Designing a nanobody against ribosomal protein bS6

The target is bS6, a protein of the small ribosomal subunit, from a Clostridiales bacterium. The site is a set of beta strands and a neighboring loop, with nonpolar and aromatic side chains lying among charged ones. The binder is a nanobody of 114 residues.

Target sequence: MSTGYIIISAENAVLGFRNERKPNLSKRRYNMNKYELMYIISCDTAEEKREELIKKFSSYVEAKGGVVEGIDKIGMKKLAYPINFKNEGFYVLMNIQLNPAEVDAMAKLMNITEGIVRQLFVRKEA

Starting nanobody: DVQLQESGGGLVQAGGSLRLSCAASGSILPFIYLGWWRQAPGKEREFVARIILDENTKLADSVKGRFTISIDSAENTLALQMNRLKPEDTAVYYCFAWDSGEYWGQGTQVTVSS

Folding the sequences together gives this model.
């Protein structure tokens, strides 16, 4: 069963961002917004790979000129409903600053990354 | 498929209070990320409050000090206590649960008269 319309999950969070003005390139530095990024790493993913994924996404934010304000490895939790016949996932909460023009691209990257089950961007205050 | 159902909306005078509740077709308790969004006519849905693991709360600045989000473990519901309501709080309020999928309620109307 595919419940992984990953774009749907990211689009619901991003729909709260639809009013964000897309910055032009000459002003990227001044148009950073704060976000909560929650994501679930598959329970089948080894601890070493989990750490690699977390570093991958934190480095991605920084490569785009953003800031990683904090990472909370919430840990392995039961899913409210199974995904791909699995009952658990590893939850991570990241607090970031990111150019709003980069949010869709990051969500799409996460959607195609092996081991990432779901993600949710929520814009903190504008 | 999970169904969320809000209750507790209605008409209230400015300065009044309402308590919204959200129940899931099973239980709300398994969900890690729970929240409330609202949508006024002609506007986009906007964040109101969320709670992670029954303790980590975040509220929009416009409602801080007036609204409280909580999980009622006795009722197995997500709650939003809304105090000192203002006309600008008038909206449809949607319950949101995120975990293995995104789940939204059908919404409950809150109308605050001046």
């Amino acid at each position: 069963m595919s419940t992984g319309y990953i774009i749907i999950s990211a689009e619901n969070a991003v729909l709260g961002f639809r009013n964000e003005r897309k910055p032009n390139l000459s002003k990227r530095r001044y148009n950073m917004n704060k976000y909560e990024l929650m994501y679930i790493i598959s329970c089948d993913t080894a601890e070493e790979k989990r750490e690699e994924l977390i570093k991958k996404f934190s480095s991605y934010v920084e490569a785009k000129g953003g800031v990683v304000e904090g990472i909370d490895k919430i840990g392995m939790k039961k899913l409210a409903y199974p995904i791909n016949f699995k009952n658990e996932g590893f939850y991570v909460l990241m607090n970031i600053q990111l150019n709003p023009a980069e949010v869709d691209a990051m969500a799409k990257l996460m959607n195609i990354t092996e081991g990432i089950v779901r993600q949710l961007f929520v814009r903190k205050e504008a | 498929d999970v169904q969320l159902q809000e209750s507790g909306g209605g008409l209230v005078q400015a300065g009044g209070s309402l308590r919204l509740s959200c129940a899931a077709s099973g239980s709300i308790l398994p969900f890690i990320y729970l929240g409330w969004w609202r949508q006024a006519p002609g506007k986009e849905r906007e964040f109101v409050a969320r709670i992670i693991l029954d303790e980590n709360t975040k509220l929009a600045d416009s409602v801080k000090g007036r609204f409280t989000i909580s999980i009622d473990s006795a009722e197995n519901t997500l709650a939003l206590q809304m105090n000192r309501l203002k006309p600008e709080d008038t909206a449809v309020y949607y319950c949101f649960a995120w975990d293995s999928g995104e789940y939204w309620g059908q919404g409950t109307q809150v109308t605050v008269s001046s």

Every structure and outcome here comes from computational prediction, and no binding has been measured. Numbering runs sequentially along each chain and follows no antibody scheme. Edits always name binder residues, and the residues they touch belong to the target. Each design is built on, and compared with, the best design so far.

We begin with L53Y+W98K. In CDR2, L53 rests against K77, while W98 in CDR3 covers M38, I40, Y91 and R118 through L120. The calculation finds little difference, and the starting design is kept. The binder repositions, with K98 lying along L120, F121 and V122. Y53 reaches K77, L79 and Y91 and hydrogen bonds to the K78 backbone, which may offset the loss of the tryptophan ring.

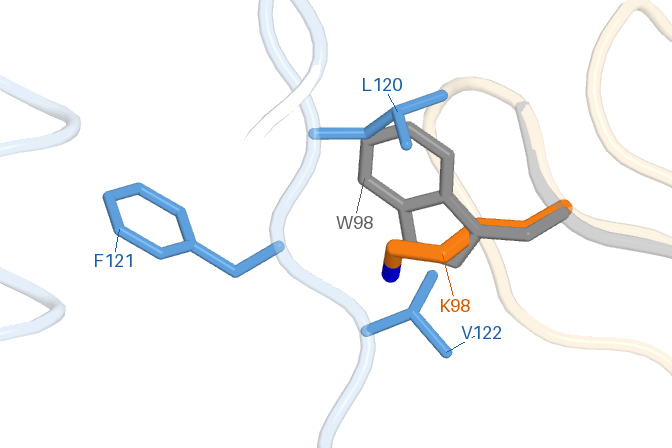
W98K beside target L120, F121 and V122, with the old side chain in gray, the new one in orange and target residues in blue. The close-ups each come from a single predicted structure, whose polar contacts are dashed; the description keeps to bonds found in a majority of the models.

Next is F31I+D99S. F31 in CDR1 lies against A80 and Y81 of the target loop. D99 in CDR3 touches L79 and hydrogen bonds to Y91 and the A80 backbone. This design ranks lower. The binder moves, I31 finds no lasting partner, and S99 makes only a backbone hydrogen bond to R118. Both positions let go of the loop, which probably explains the loss.

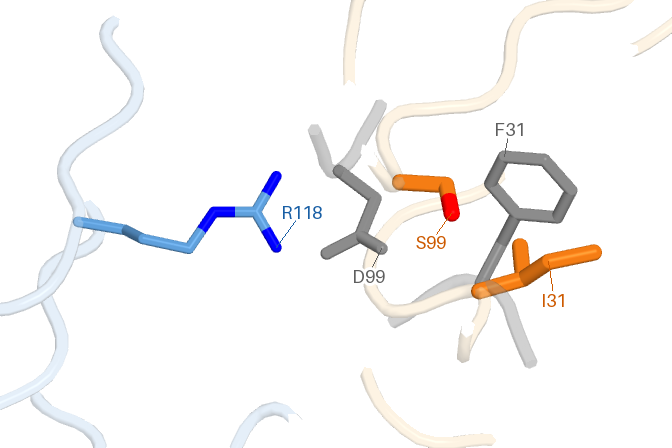
F31I+D99S, shown with target R118.

R50I+L53I changes CDR2, where R50 forms a salt bridge with E36 and L53 meets K77. The predicted loss is large, and the model cannot place the binder reliably. Isoleucine has no charge to pair with E36, a plausible cause, although the change at 53 may contribute.

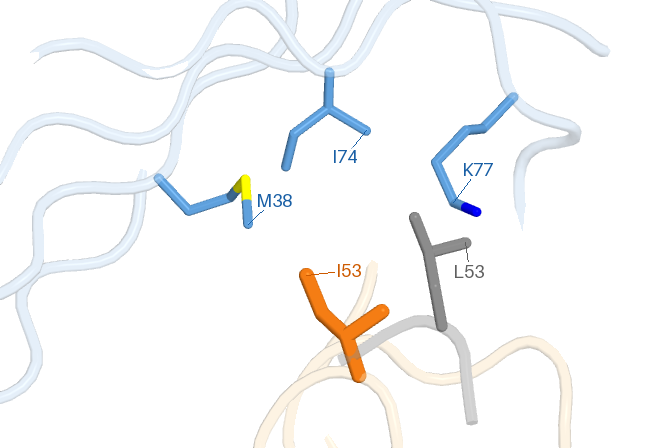
L53I near target M38, I74 and K77.

D99N+S100A alters neighbors in CDR3. D99 bonds to Y91 and the A80 backbone, while S100 touches Y81 and I83 and hydrogen bonds to the Y81 backbone and to R118. The calculation strongly favors the pair, and it becomes the best design so far. N99 keeps the bond to Y91, nestles against L79 and A80, and gains a bond to the K78 backbone. A100 rests on Y81, to which the binder's G101 now makes a backbone hydrogen bond. Asparagine can donate a hydrogen bond to a backbone carbonyl, as charged aspartate cannot, so it may suit this loop better. The two edits share the credit.

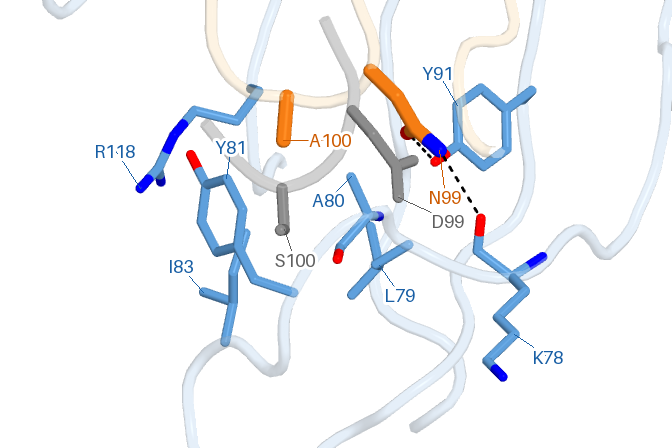
D99N+S100A among target K78, L79, A80, Y81, I83, Y91 and R118.

With those edits carried forward, I52Y+N56M returns to CDR2. I52 sits on M38 and L93, and N56 only grazes D72 and L93. The design ranks far lower and yields no trustworthy placement. Tyrosine may fit this nonpolar spot poorly, but the methionine could also be responsible.

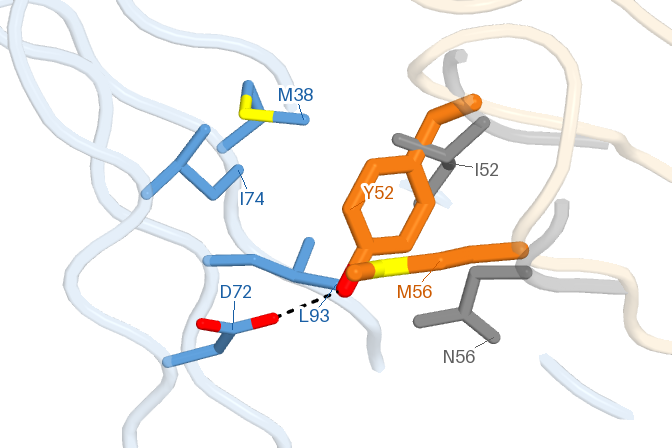
I52Y+N56M near target M38, D72, I74 and L93.

In F96S+W98S, F96 starts against I7 and L120, and W98 against M38, I40, Y91 and L120. The pair is predicted to be highly damaging, leaving the binding arrangement uncertain. Two small polar side chains presumably cannot cover the nonpolar surface that the rings did. The earlier design with W98K held its rank, so losing the tryptophan is not costly in every context.

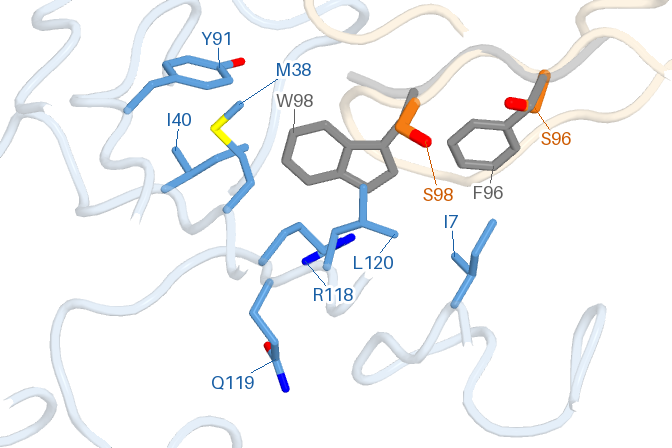
F96S+W98S near target I7, M38, I40, Y91 and L120.

F96P+N99Y replaces the ring that meets I7 and L120, along with the asparagine bonded to K78 and Y91. The calculation strongly disfavors it. The binder adopts a different orientation, with P96 on L15 and Y99 just brushing I7. Proline may distort the base of CDR3, and tyrosine may be too large for the asparagine's niche.

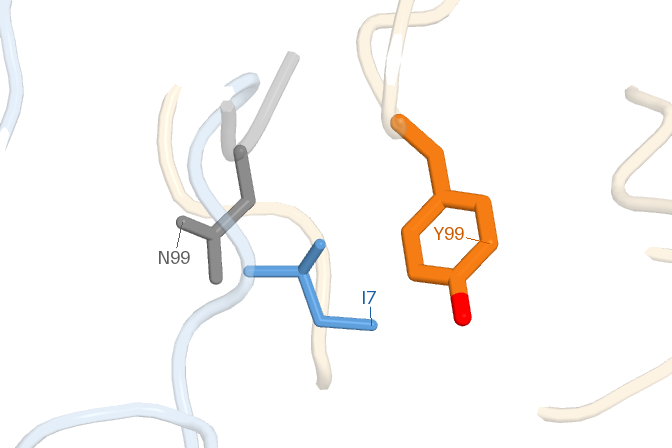
N99Y, shown with target I7.

Y33R+R50K changes both partners of the target's E36. Y33 in CDR1 hydrogen bonds to it while lying on L120 and V122, and R50 supplies the salt bridge. The result is a large predicted loss, with no dependable model of the complex. Both new residues are positive, so charge alone seems insufficient here. The tyrosine's ring or the arginine's reach may matter too.

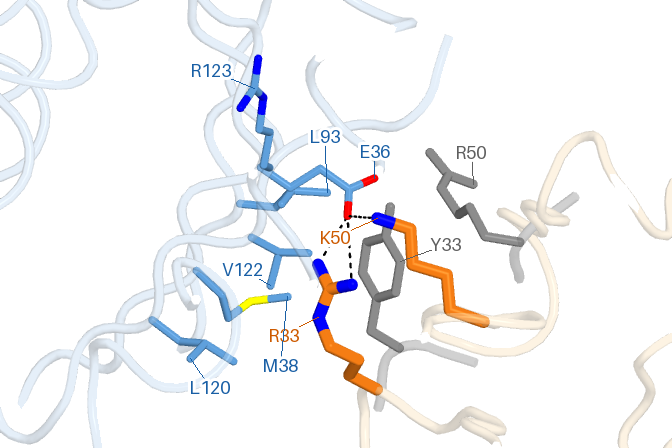
Y33R+R50K near target E36, M38, L120 and V122.

I52L+Y103I swaps the isoleucine on M38 and L93 for its isomer and replaces a CDR3 tyrosine that lightly contacts Y81. It is computed to be very unfavorable. The binder slides, L52 hardly reaches M38 and L93, and I103 has no consistent partner. The binder's W98 also leaves Y91, and its A100 leaves Y81. The branched shape of isoleucine may matter at 52, though Y103 could be supporting CDR3.

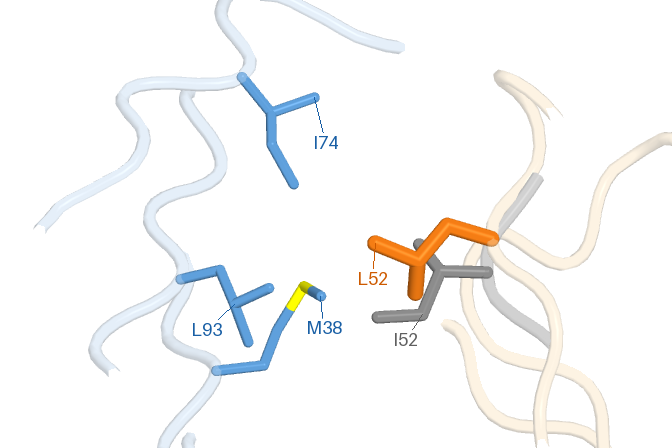
I52L near target M38, I74 and L93.

Now consider N99Y+E102Y. N99 bonds to K78 and Y91, while E102 in CDR3 bonds to S9 and touches L15 and L120. This design falls far down the ranking. In a displaced arrangement, Y99 meets I83 and Y102 meets L120, and the binder's A100 and G101 lose Y81. Both designs with tyrosine at 99 give up the asparagine's bonds, suggesting that the ring does not fit there.

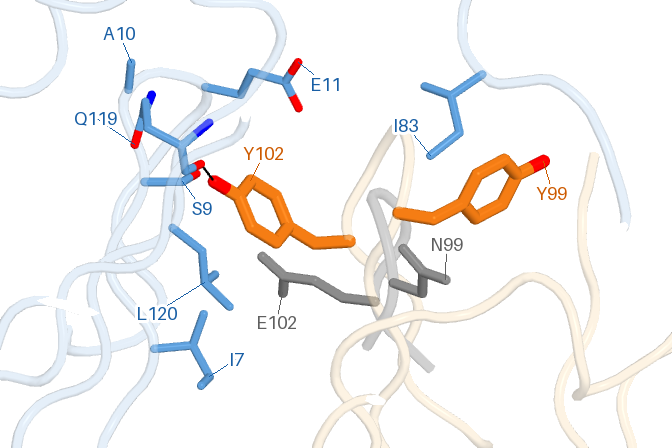
N99Y+E102Y near target I7, S9, I83 and L120.

K58G+N99S removes a CDR2 lysine that lies against the similarly charged K124, and shortens the asparagine that reaches K78 and Y91. A large loss is predicted. G58 makes no regular contact, and S99 bonds to Y91 and the A80 backbone but misses K78 and L79. Any relief of charge repulsion seems outweighed by the serine's shorter reach or by added flexibility from glycine.

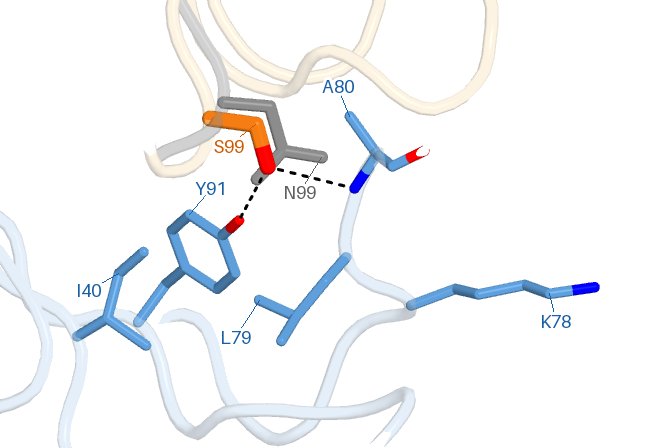
N99S among target K78, L79, A80 and Y91.

N56Y+A100L enlarges N56, which skims D72 and L93, and A100, which rests on Y81. The calculation disfavors this by a wide margin. Y56 gains I74 and L100 adds R118, but the binder shifts: its W98 loses I40 and Y91, and its N99 loses the K78 bond. The added bulk appears to buy peripheral contacts at the expense of central ones.

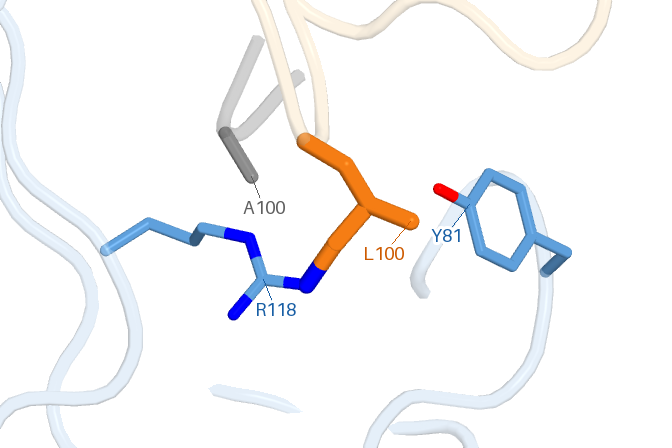
A100L beside target Y81 and R118.

I32T+Y33N edits CDR1, where I32 touches Y91 and Y33 spans E36, L120 and V122. It ranks much lower, and the model settles on no reliable complex. Smaller polar residues probably leave the nonpolar surface uncovered, and asparagine may be too short to reach E36.

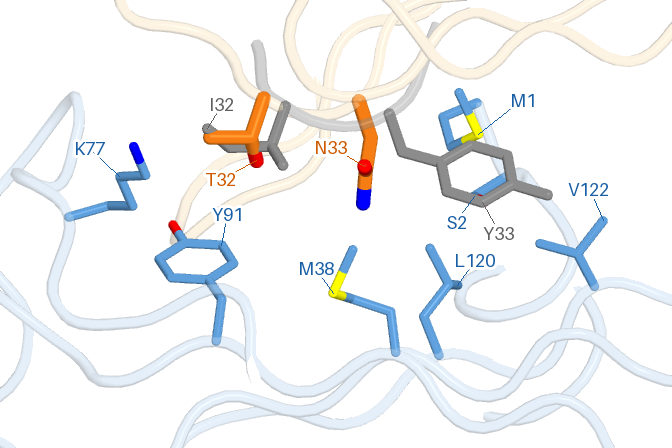
I32T+Y33N near target M38, K77, Y91, L120 and V122.

R50G+A100P replaces the arginine paired with E36 and the alanine on Y81. The pair is computed to be strongly unfavorable, and the binder's position is unresolved. Glycine removes the salt bridge, while proline constrains the CDR3 backbone where it meets the target loop. Either could account for the result.

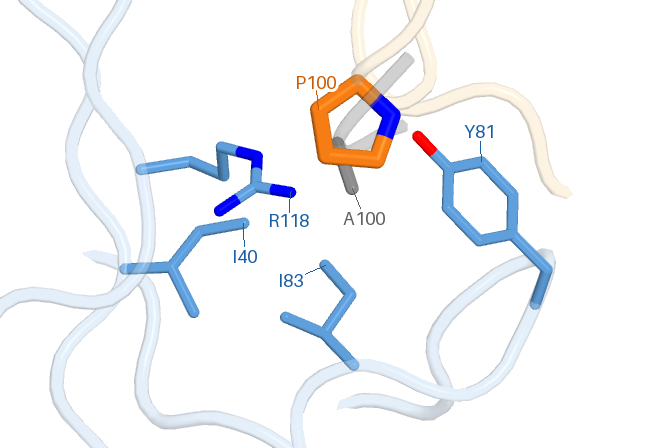
A100P near target I40, Y81, I83 and R118.

L53F+Y103M changes two marginal contacts, L53 with I74 and K77, and Y103 with Y81. The predicted loss is large. F53 presses against K77 and Y91, while M103 has no stable partner. The binder's W98 loses Y91, and its N99 loses K78 and L79. The new ring may crowd this area, although a ring at 53 was tolerated alongside W98K. Losing Y103 is another candidate, since both designs that replace it fare poorly.

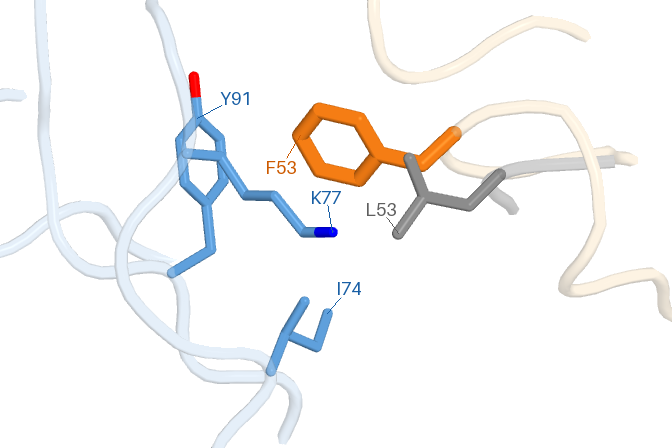
L53F beside target I74, K77 and Y91.

E55S+E102A removes two negative charges. E55 in CDR2 has no persistent contact, and E102 bonds to S9 and touches L15 and L120. This is a predicted gain and becomes the best design so far. Neither new residue engages the target, though the binder's I32 and Y33 both gain M38. The contacts at the edited positions do not explain the gain. Shedding charge may help the binder seat itself, but neither edit is tested alone.

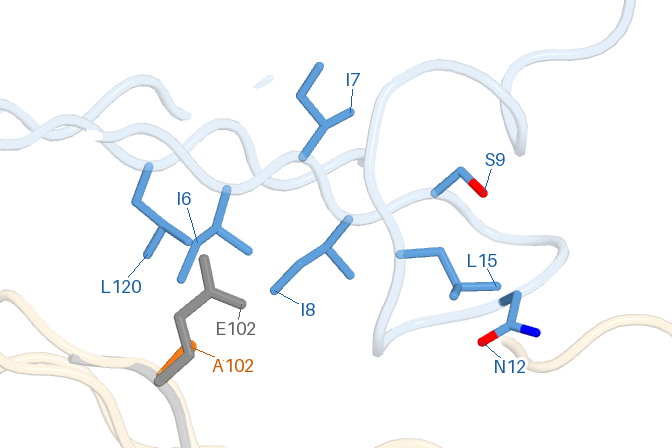
E102A near target I7, I8, S9, N12, L15 and L120.

On that new background comes Y33K+G101I. Y33 bonds to E36 and covers M38, L120 and V122, while G101 in CDR3 makes a backbone bond to Y81. The design is predicted to be severely damaging, with no credible placement. Like arginine and asparagine, lysine lacks the flat ring that seems to suit position 33. A branched side chain at 101 may also disturb the CDR3 backbone.

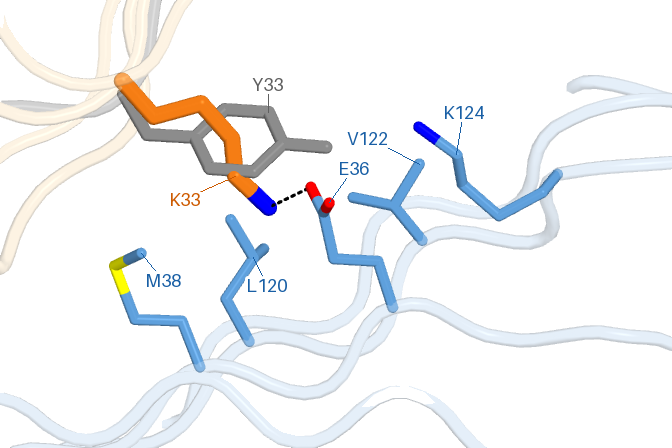
Y33K near target E36, M38, L120, V122 and K124.

K58A+N99D trims a lysine now only loosely near E36, N95 and K124, and returns the K78-bonded asparagine to aspartate. The calculation disfavors it. A58 scarcely meets K124. D99 bonds to Y91 and the A80 backbone, as it did at the start, and the K78 bond disappears. The binder's A100 also loses Y81. This supports a preference for the amide at 99, though K58A may share the cost.

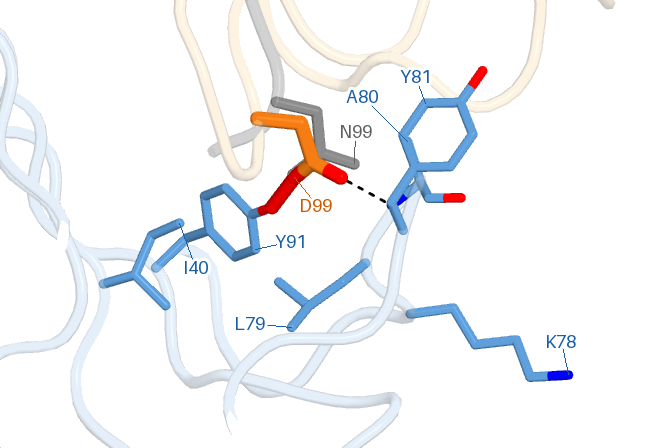
N99D among target K78, L79, A80, Y81 and Y91.

F96L+N99T changes F96, now against I8 and L120, and N99, bonded to K78 and Y91. It ranks far lower. L96 keeps I8 but loses L120, and T99 keeps A80 and the Y91 bond but loses K78 and L79. The binder's A100 and G101 also release Y81. Both replacements are probably too short to span what their predecessors did.

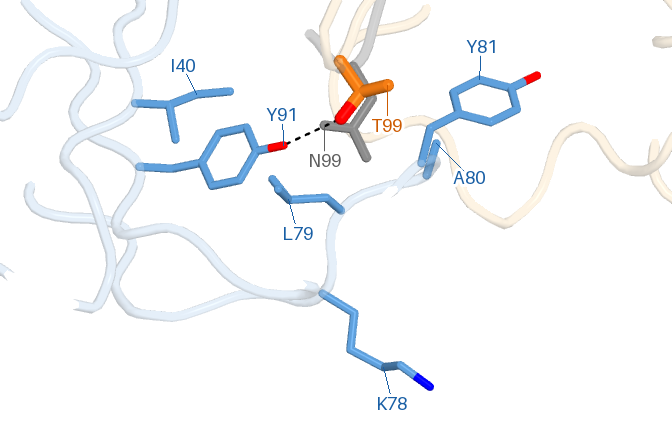
N99T among target K78, L79, A80, Y81 and Y91.

The best design overall carries E55S+D99N+S100A+E102A. It ranks far above the start, and its interface is predicted with confidence.

Final nanobody: DVQLQESGGGLVQAGGSLRLSCAASGSILPFIYLGWWRQAPGKEREFVARIILDSNTKLADSVKGRFTISIDSAENTLALQMNRLKPEDTAVYYCFAWNAGAYWGQGTQVTVSS

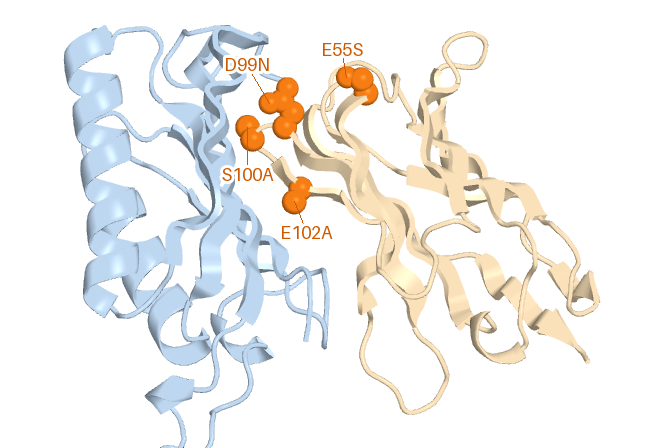
The whole final complex, with the target in pale blue, the binder in pale orange and side chains that differ from the start as orange spheres.

On the target's strands, the predictions favor nonpolar coverage with a polar anchor. The binder's I32, I52, F96 and W98 cover a surface formed by target I8, M38, I40, Y91, L93 and L120. Binder Y33 adds a ring over M38, L120 and V122 and a hydrogen bond to E36, which also pairs with binder R50. Every design that replaces Y33, R50, I52 or F96 is computed to lose heavily, although each carries a second edit.

At the target's loop, the predictions favor a compact CDR3: asparagine at 99 to bond with the K78 backbone and Y91, alanine at 100 against Y81, and glycine at 101 for a backbone bond to Y81. Small neutral residues at binder positions 55 and 102 are favored together over glutamates. The calculations argue against bulk at 99 through 101, proline at 96 or 100, and stripping the rings from 96 and 98 together. They also suggest keeping Y103, and being wary of larger side chains that gain contacts at the rim while loosening those at the center.